# Side-chain replacements in a minibinder against a bacterial DNA methyltransferase

Target, a site-specific DNA-methyltransferase (adenine-specific): MSVFVRQNGNICPFNTADSWVILSDIERSIKEKIERIGTPLKDWDIQINYGIKTGFNEAFIIDGAKRKELIEQDPKSDEIIRPILRGRDIKRYGYDFADLWLINTHNGIKEKGIKPINIKDYPAIKKHLDGYWKEIEKRADQGITPYNLRNCAYMEDFFKQKIVWKAVGRNLAFSLLEEGSFITAPASFITSNQNLYLLGFLCSSFAKYYILNNSDTTGAGDVMLNIQSLSSIPIPIPDKNEQITKLVQQIIDDKSKVESTIKLESKINEIVNDLYGFTKEEIAFIDSQ

Starting binder, 63 residues: MTEEEEHRFFNEFQLLFLRFIREYGFPDEETIDDLLDFFSDYDGDYEDFEDLFEEFMEEYRES

The site is mostly loops, with target Y50 and P186 offering packing surfaces amid basic residues such as K53, R88, R150 and K166. The binder presents two helices and their connecting loop. All structures and outcomes here are computed, with no assay behind them. Each step modifies the template, meaning the best design so far.

## Step 1: E3→Q/E6→D/P27→E

It is through E3→Q/E6→D/P27→E that the binder is modified, and its predicted affinity rises. In helix 1, Q3 hydrogen-bonds to target Q47 and N49, while D6 keeps the salt bridge to target R150 and adds a hydrogen bond to Y154. In the loop, E27 retains the backbone bond to target R170 and packs on A220.

The pose shifts, bringing binder H7 against target I48, N49 and I227. The richer polar network probably helps, though no replacement is isolated. This becomes the template.

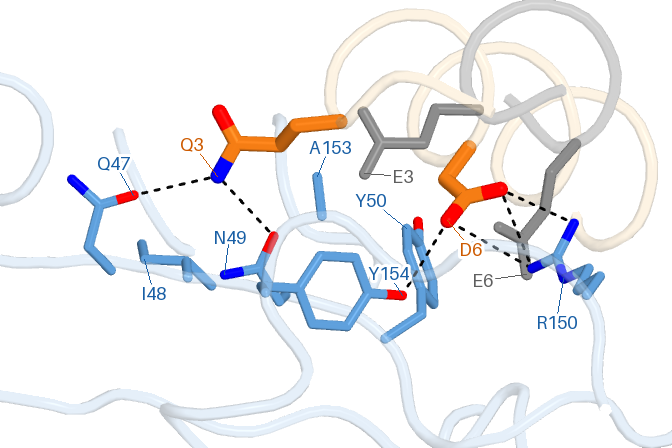
E6→D and E3→Q near target Q47, N49, R150 and Y154, with old side chains gray, new ones orange and target residues blue. Throughout, dashed lines are the polar contacts of just the one model drawn; the description keeps to bonds found in a majority of the models.

## Step 2: D33→N/D37→F

The D33→N/D37→F variant loses predicted affinity. These helix 2 acids form salt bridges in the template, D33 with target K166 and D37 with target R86 and R88. N33 instead bonds to the target's V168 backbone, and F37 packs on its T184 and P186, apparently a poor trade for charge pairing.

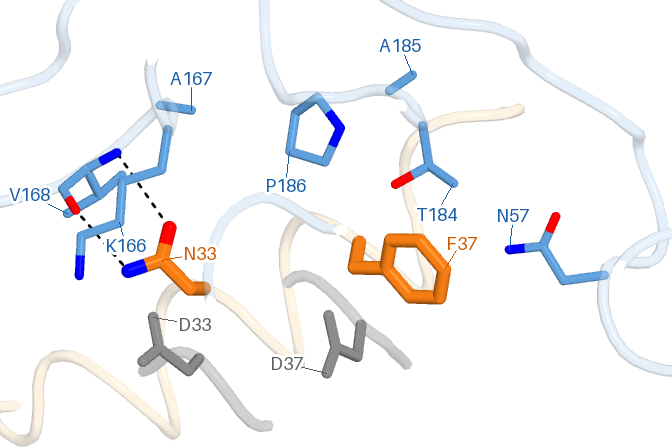
D37→F and D33→N beside target K166, V168, T184 and P186.

## Step 3: D6→I/E29→D/L36→M/D43→E

The D6→I/E29→D/L36→M/D43→E variant is expected to lose much of its affinity. No reliable pose emerges, so there are no new contacts to read. Isoleucine cannot reproduce D6's salt bridge to target R150, but the helix 2 replacements could also contribute.

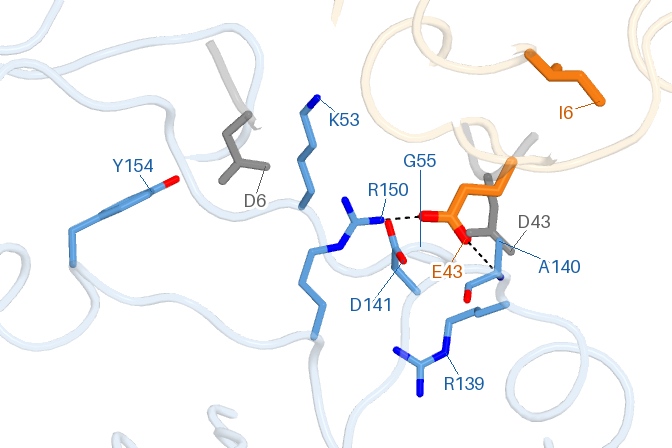
D43→E and D6→I with target R139, A140, D141, R150 and Y154.

## Step 4: F10→L/R22→K/E29→Y

With F10→L/R22→K/E29→Y, the binder is a far weaker predicted hit than the template. L10 still packs on target Y50, K53 and A185 but misses P186. K22 preserves the bond to the target's T217 backbone, while Y29 reduces the salt bridge with target K166 to a hydrogen bond. Losing the ring at 10 or the charge at 29 may be responsible.

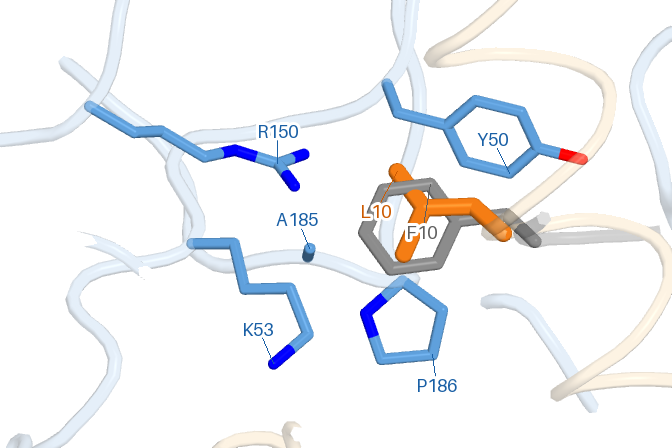
F10→L among target Y50, K53, A185 and P186.

## Step 5: D34→Q/D41→L

The binder takes D34→Q/D41→L, and its modelled affinity falls. Q34 gives up the salt bridge with target R88. L41 still touches target N57 but cannot hydrogen-bond to its backbone as aspartate does. Both helix 2 positions plausibly benefit from a carboxylate.

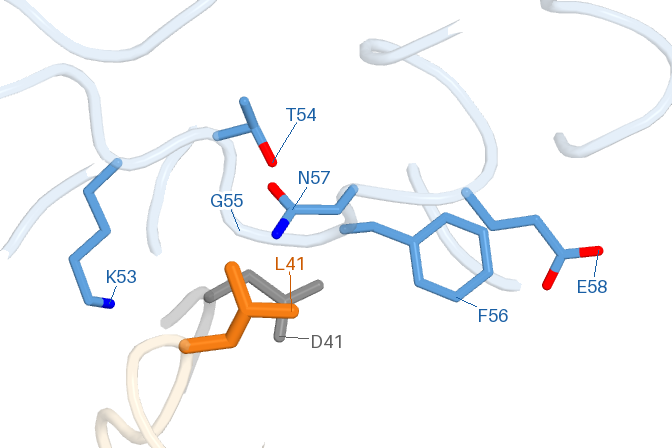
D41→L beside target G55, F56 and N57.

## Step 6: N11→D/L36→E

The N11→D/L36→E variant loses computed affinity. Binder residue 11 switches its hydrogen bond from target N226 to Y50. L36 only grazes target V168 and P186, and E36 finds no lasting partner. The pose shifts and binder F13 and F17 leave that same patch, which may suit a charge poorly.

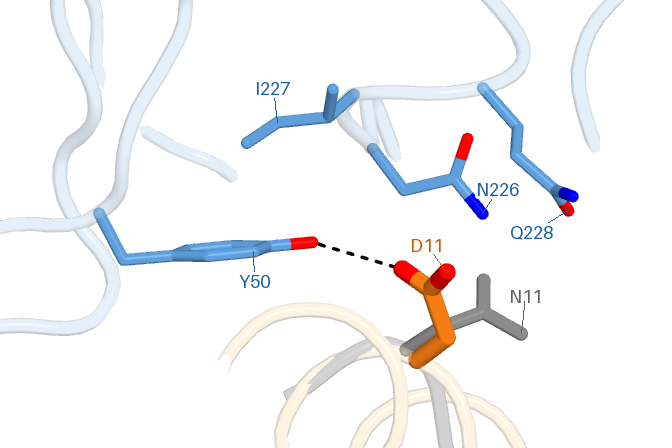
N11→D near target Y50 and N226.

## Step 7: Y42→F/D43→S

The Y42→F/D43→S variant is predicted to gain affinity. Binder residue 42 bonds to target K53 through its backbone, so that contact survives removal of the hydroxyl. D43 sits close to the target's equally negative D141, whereas neutral S43 hydrogen-bonds to it. Relieving that repulsion is a reasonable explanation, although the pair is tested together. Both carry forward.

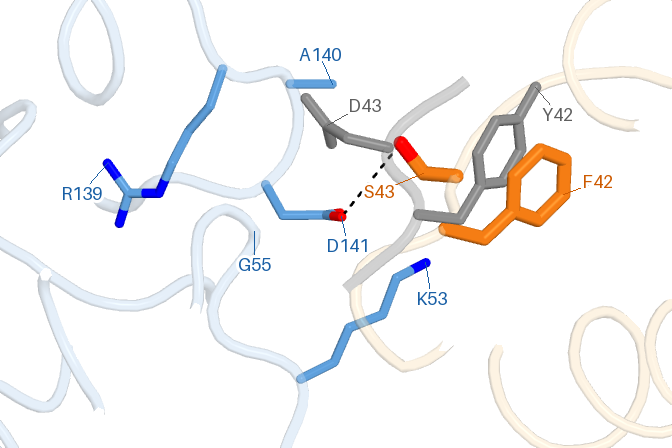
D43→S and Y42→F near target K53, A140 and D141.

## Step 8: H7→N/F10→L/L18→F/R22→K

With H7→N/F10→L/L18→F/R22→K, the binder is a much weaker hit in the prediction. N7 keeps histidine's hydrogen bonds but loses packing on target I227, and L10 keeps phenylalanine's partners. F18 extends to target V168 and V223, while K22 trades the bond to target T217 for a salt bridge with D216. These contacts do not explain so large a drop.

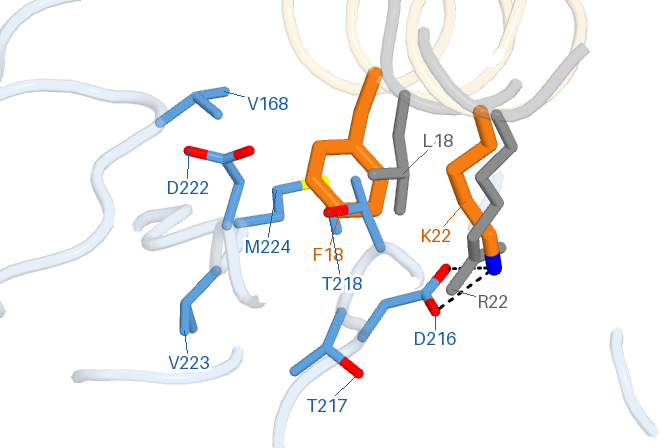
L18→F and R22→K against target V168, D216, T217, T218 and M224.

## Step 9: D6→I/H7→D/D34→E

After D6→I/H7→D/D34→E, predicted affinity falls sharply, and the binder cannot be placed with confidence. The replacements remove the acid facing target R150, swap the ring against target Y50 and I227 for a charge, and lengthen a partner of target R88. Both variants carrying I6 lack a dependable pose, which is suggestive but does not isolate it.

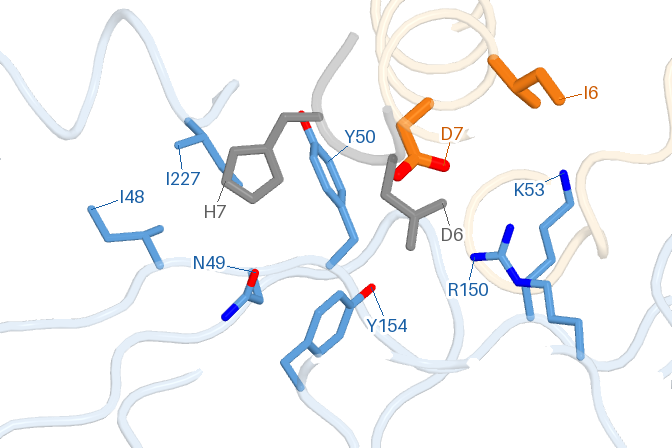
H7→D and D6→I near target N49, Y50, R150 and I227, with the variant laid onto the earlier design's pose.

## Step 10: D6→E/H7→F/F10→Y

The D6→E/H7→F/F10→Y variant loses a great deal of modelled affinity. E6 keeps the bridge to target R150 but drops the bond to Y154. F7 cannot make histidine's hydrogen bonds to target I48 and N49. It packs instead on target Y50, K53 and A185, the former partners of F10, leaving Y10 with only a glancing contact. The new ring at 7 seems to displace its neighbour.

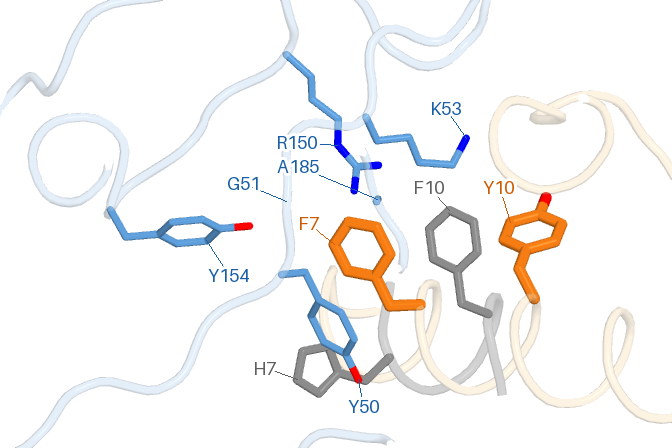
H7→F and F10→Y near target Y50, K53 and A185, with the old binder laid onto the new pose.

## Step 11: F13→Y/L15→I/I32→L

The F13→Y/L15→I/I32→L variant is expected to bind far more weakly. Y13 loses phenylalanine's packing on target P186, I15 loses a marginal contact near target M224, and L32 keeps isoleucine's partners, target V168 and D222. Such modest local changes leave the size of the loss unexplained.

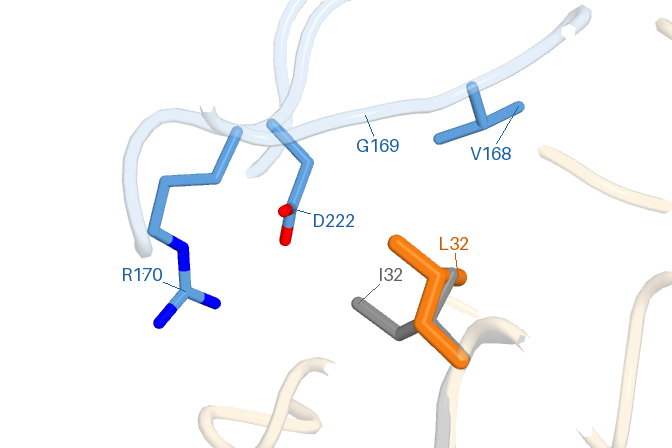
I32→L beside target V168 and D222.

## Step 12: E27→M/L36→G/F42→D

With E27→M/L36→G/F42→D, the binder is a far weaker predicted hit. M27 and D42 keep their backbone bonds to target R170 and K53, respectively, but M27 stops packing on target A220. G36 loses leucine's contact with target V168. Glycine also tends to destabilize helices, which may add to the cost.

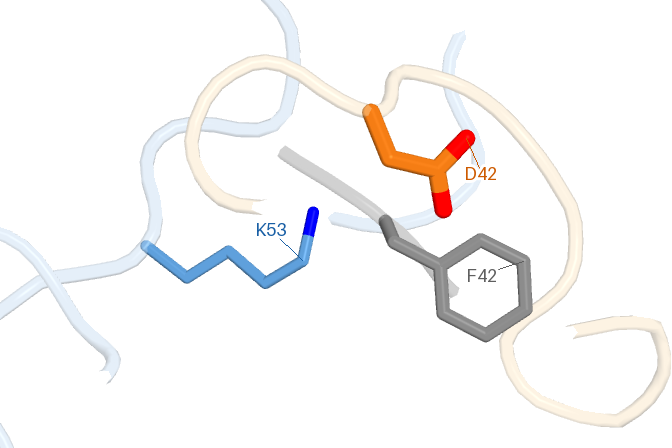
F42→D next to target K53.

## Step 13: L18→T/E30→D/D37→W/F42→Q

The binder receives L18→T/E30→D/D37→W/F42→Q, and its computed affinity drops steeply. T18 loses packing on target D216, D30 packs on target R88, and Q42 loses the backbone bond to target K53. W37 spreads over target N57, I61, R86 and T184 but forfeits aspartate's salt bridges, and the pose shifts. As in step 2, aromatic bulk seems a poor substitute for an acid here.

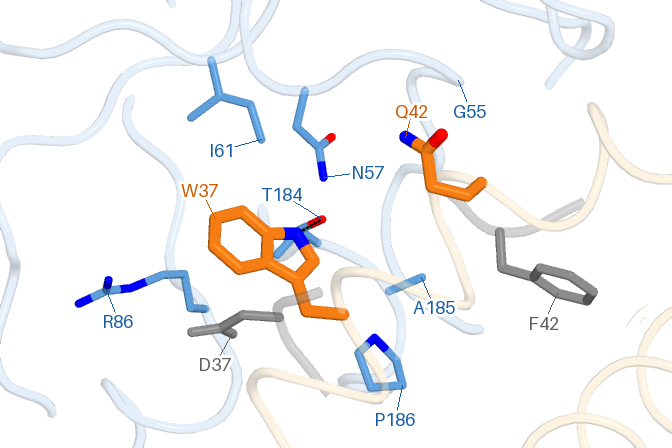
D37→W and F42→Q with target G55, N57, I61, R86 and T184.

## Step 14: F10→Y/Q14→M/D37→E/F42→H

The F10→Y/Q14→M/D37→E/F42→H variant gains predicted affinity. With H7 present, Y10 keeps phenylalanine's partners and adds target P186, so tyrosine alone is unlikely to explain step 10. M14 gives up a hydrogen bond to target Y50 but extends its packing to A167 and P186. E37 retains the bridge to target R88.

H42 has no stable contact, and binder S40 now makes a backbone bond to target K53. Fuller packing around target P186 may drive the gain. All these replacements enter the template.

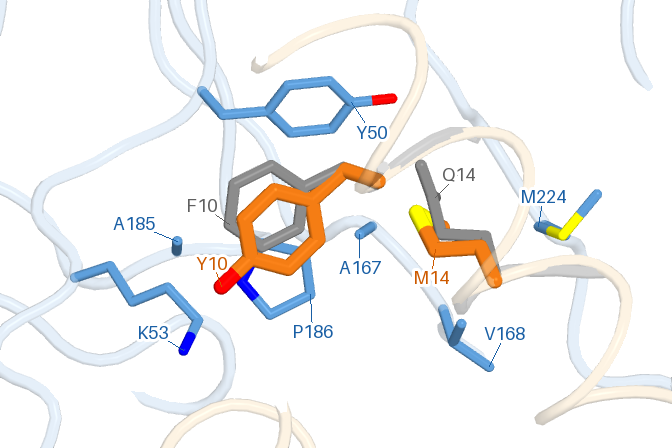
Q14→M and F10→Y against target Y50, A167, P186 and M224.

## Step 15: Q3→H/R22→M/I32→H/D45→E

The Q3→H/R22→M/I32→H/D45→E variant is predicted to lose much of the template's affinity. H3 abandons the hydrogen bonds to target Q47 and N49 and packs on Y154. M22 and E45 lose bonds to the target backbone at T217 and A140, respectively. H32, replacing a loosely engaged isoleucine, adds a bond to target D222, evidently too little to compensate.

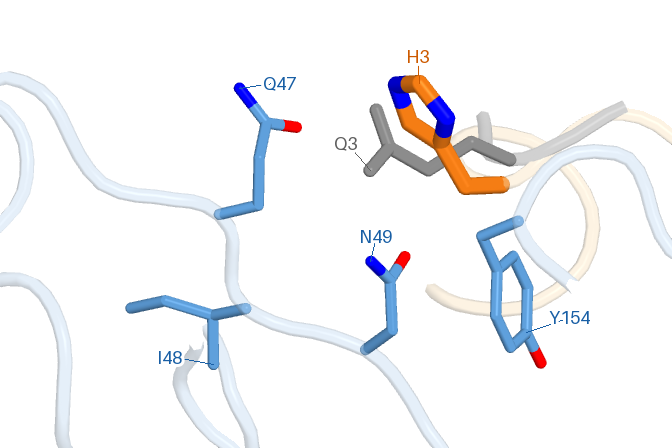
Q3→H near target Q47, N49 and Y154.

## What this target wants from a binder

The best design comes from step 14. It has a confidently modelled interface and is predicted to bind far better than the start.

Final binder: MTQEEDHRFYNEFMLLFLRFIREYGFEDEETIDDLLEFFSDHSGDYEDFEDLFEEFMEEYRES

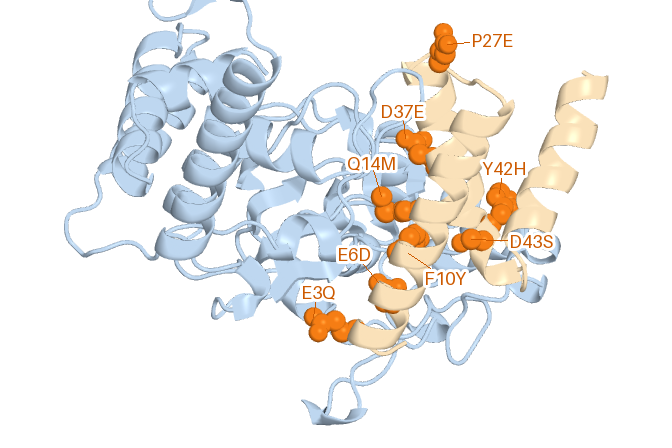
The whole final complex, with the target pale blue, the binder pale orange and side chains that differ from the start shown as orange spheres.

Because replacements come in groups, individual preferences are inferences. On helix 1, the predictions favor polar Q3, acidic D6 and the hydrogen-bonding ring of H7 against the target's Q47–Y50 strand, R150 and Y154. Further along, they favor an aromatic at 10, methionine at 14 and leucine at 18, covering target Y50, P186 and M224, with binder R22 bonding to target T217.

The binder's loop holds target R170 through the backbone of E27. On helix 2, the predictions favor acids at 29, 33, 34 and 37 facing target K166 and R88, leucine at 36 against target V168 and P186, and aspartate at 41 against the target's G55–N57 backbone. A small neutral residue seems to suit binder position 43.

They argue against trading these salt bridges for hydrophobic bulk, replacing H7 or L36, or putting an acid beside target D141.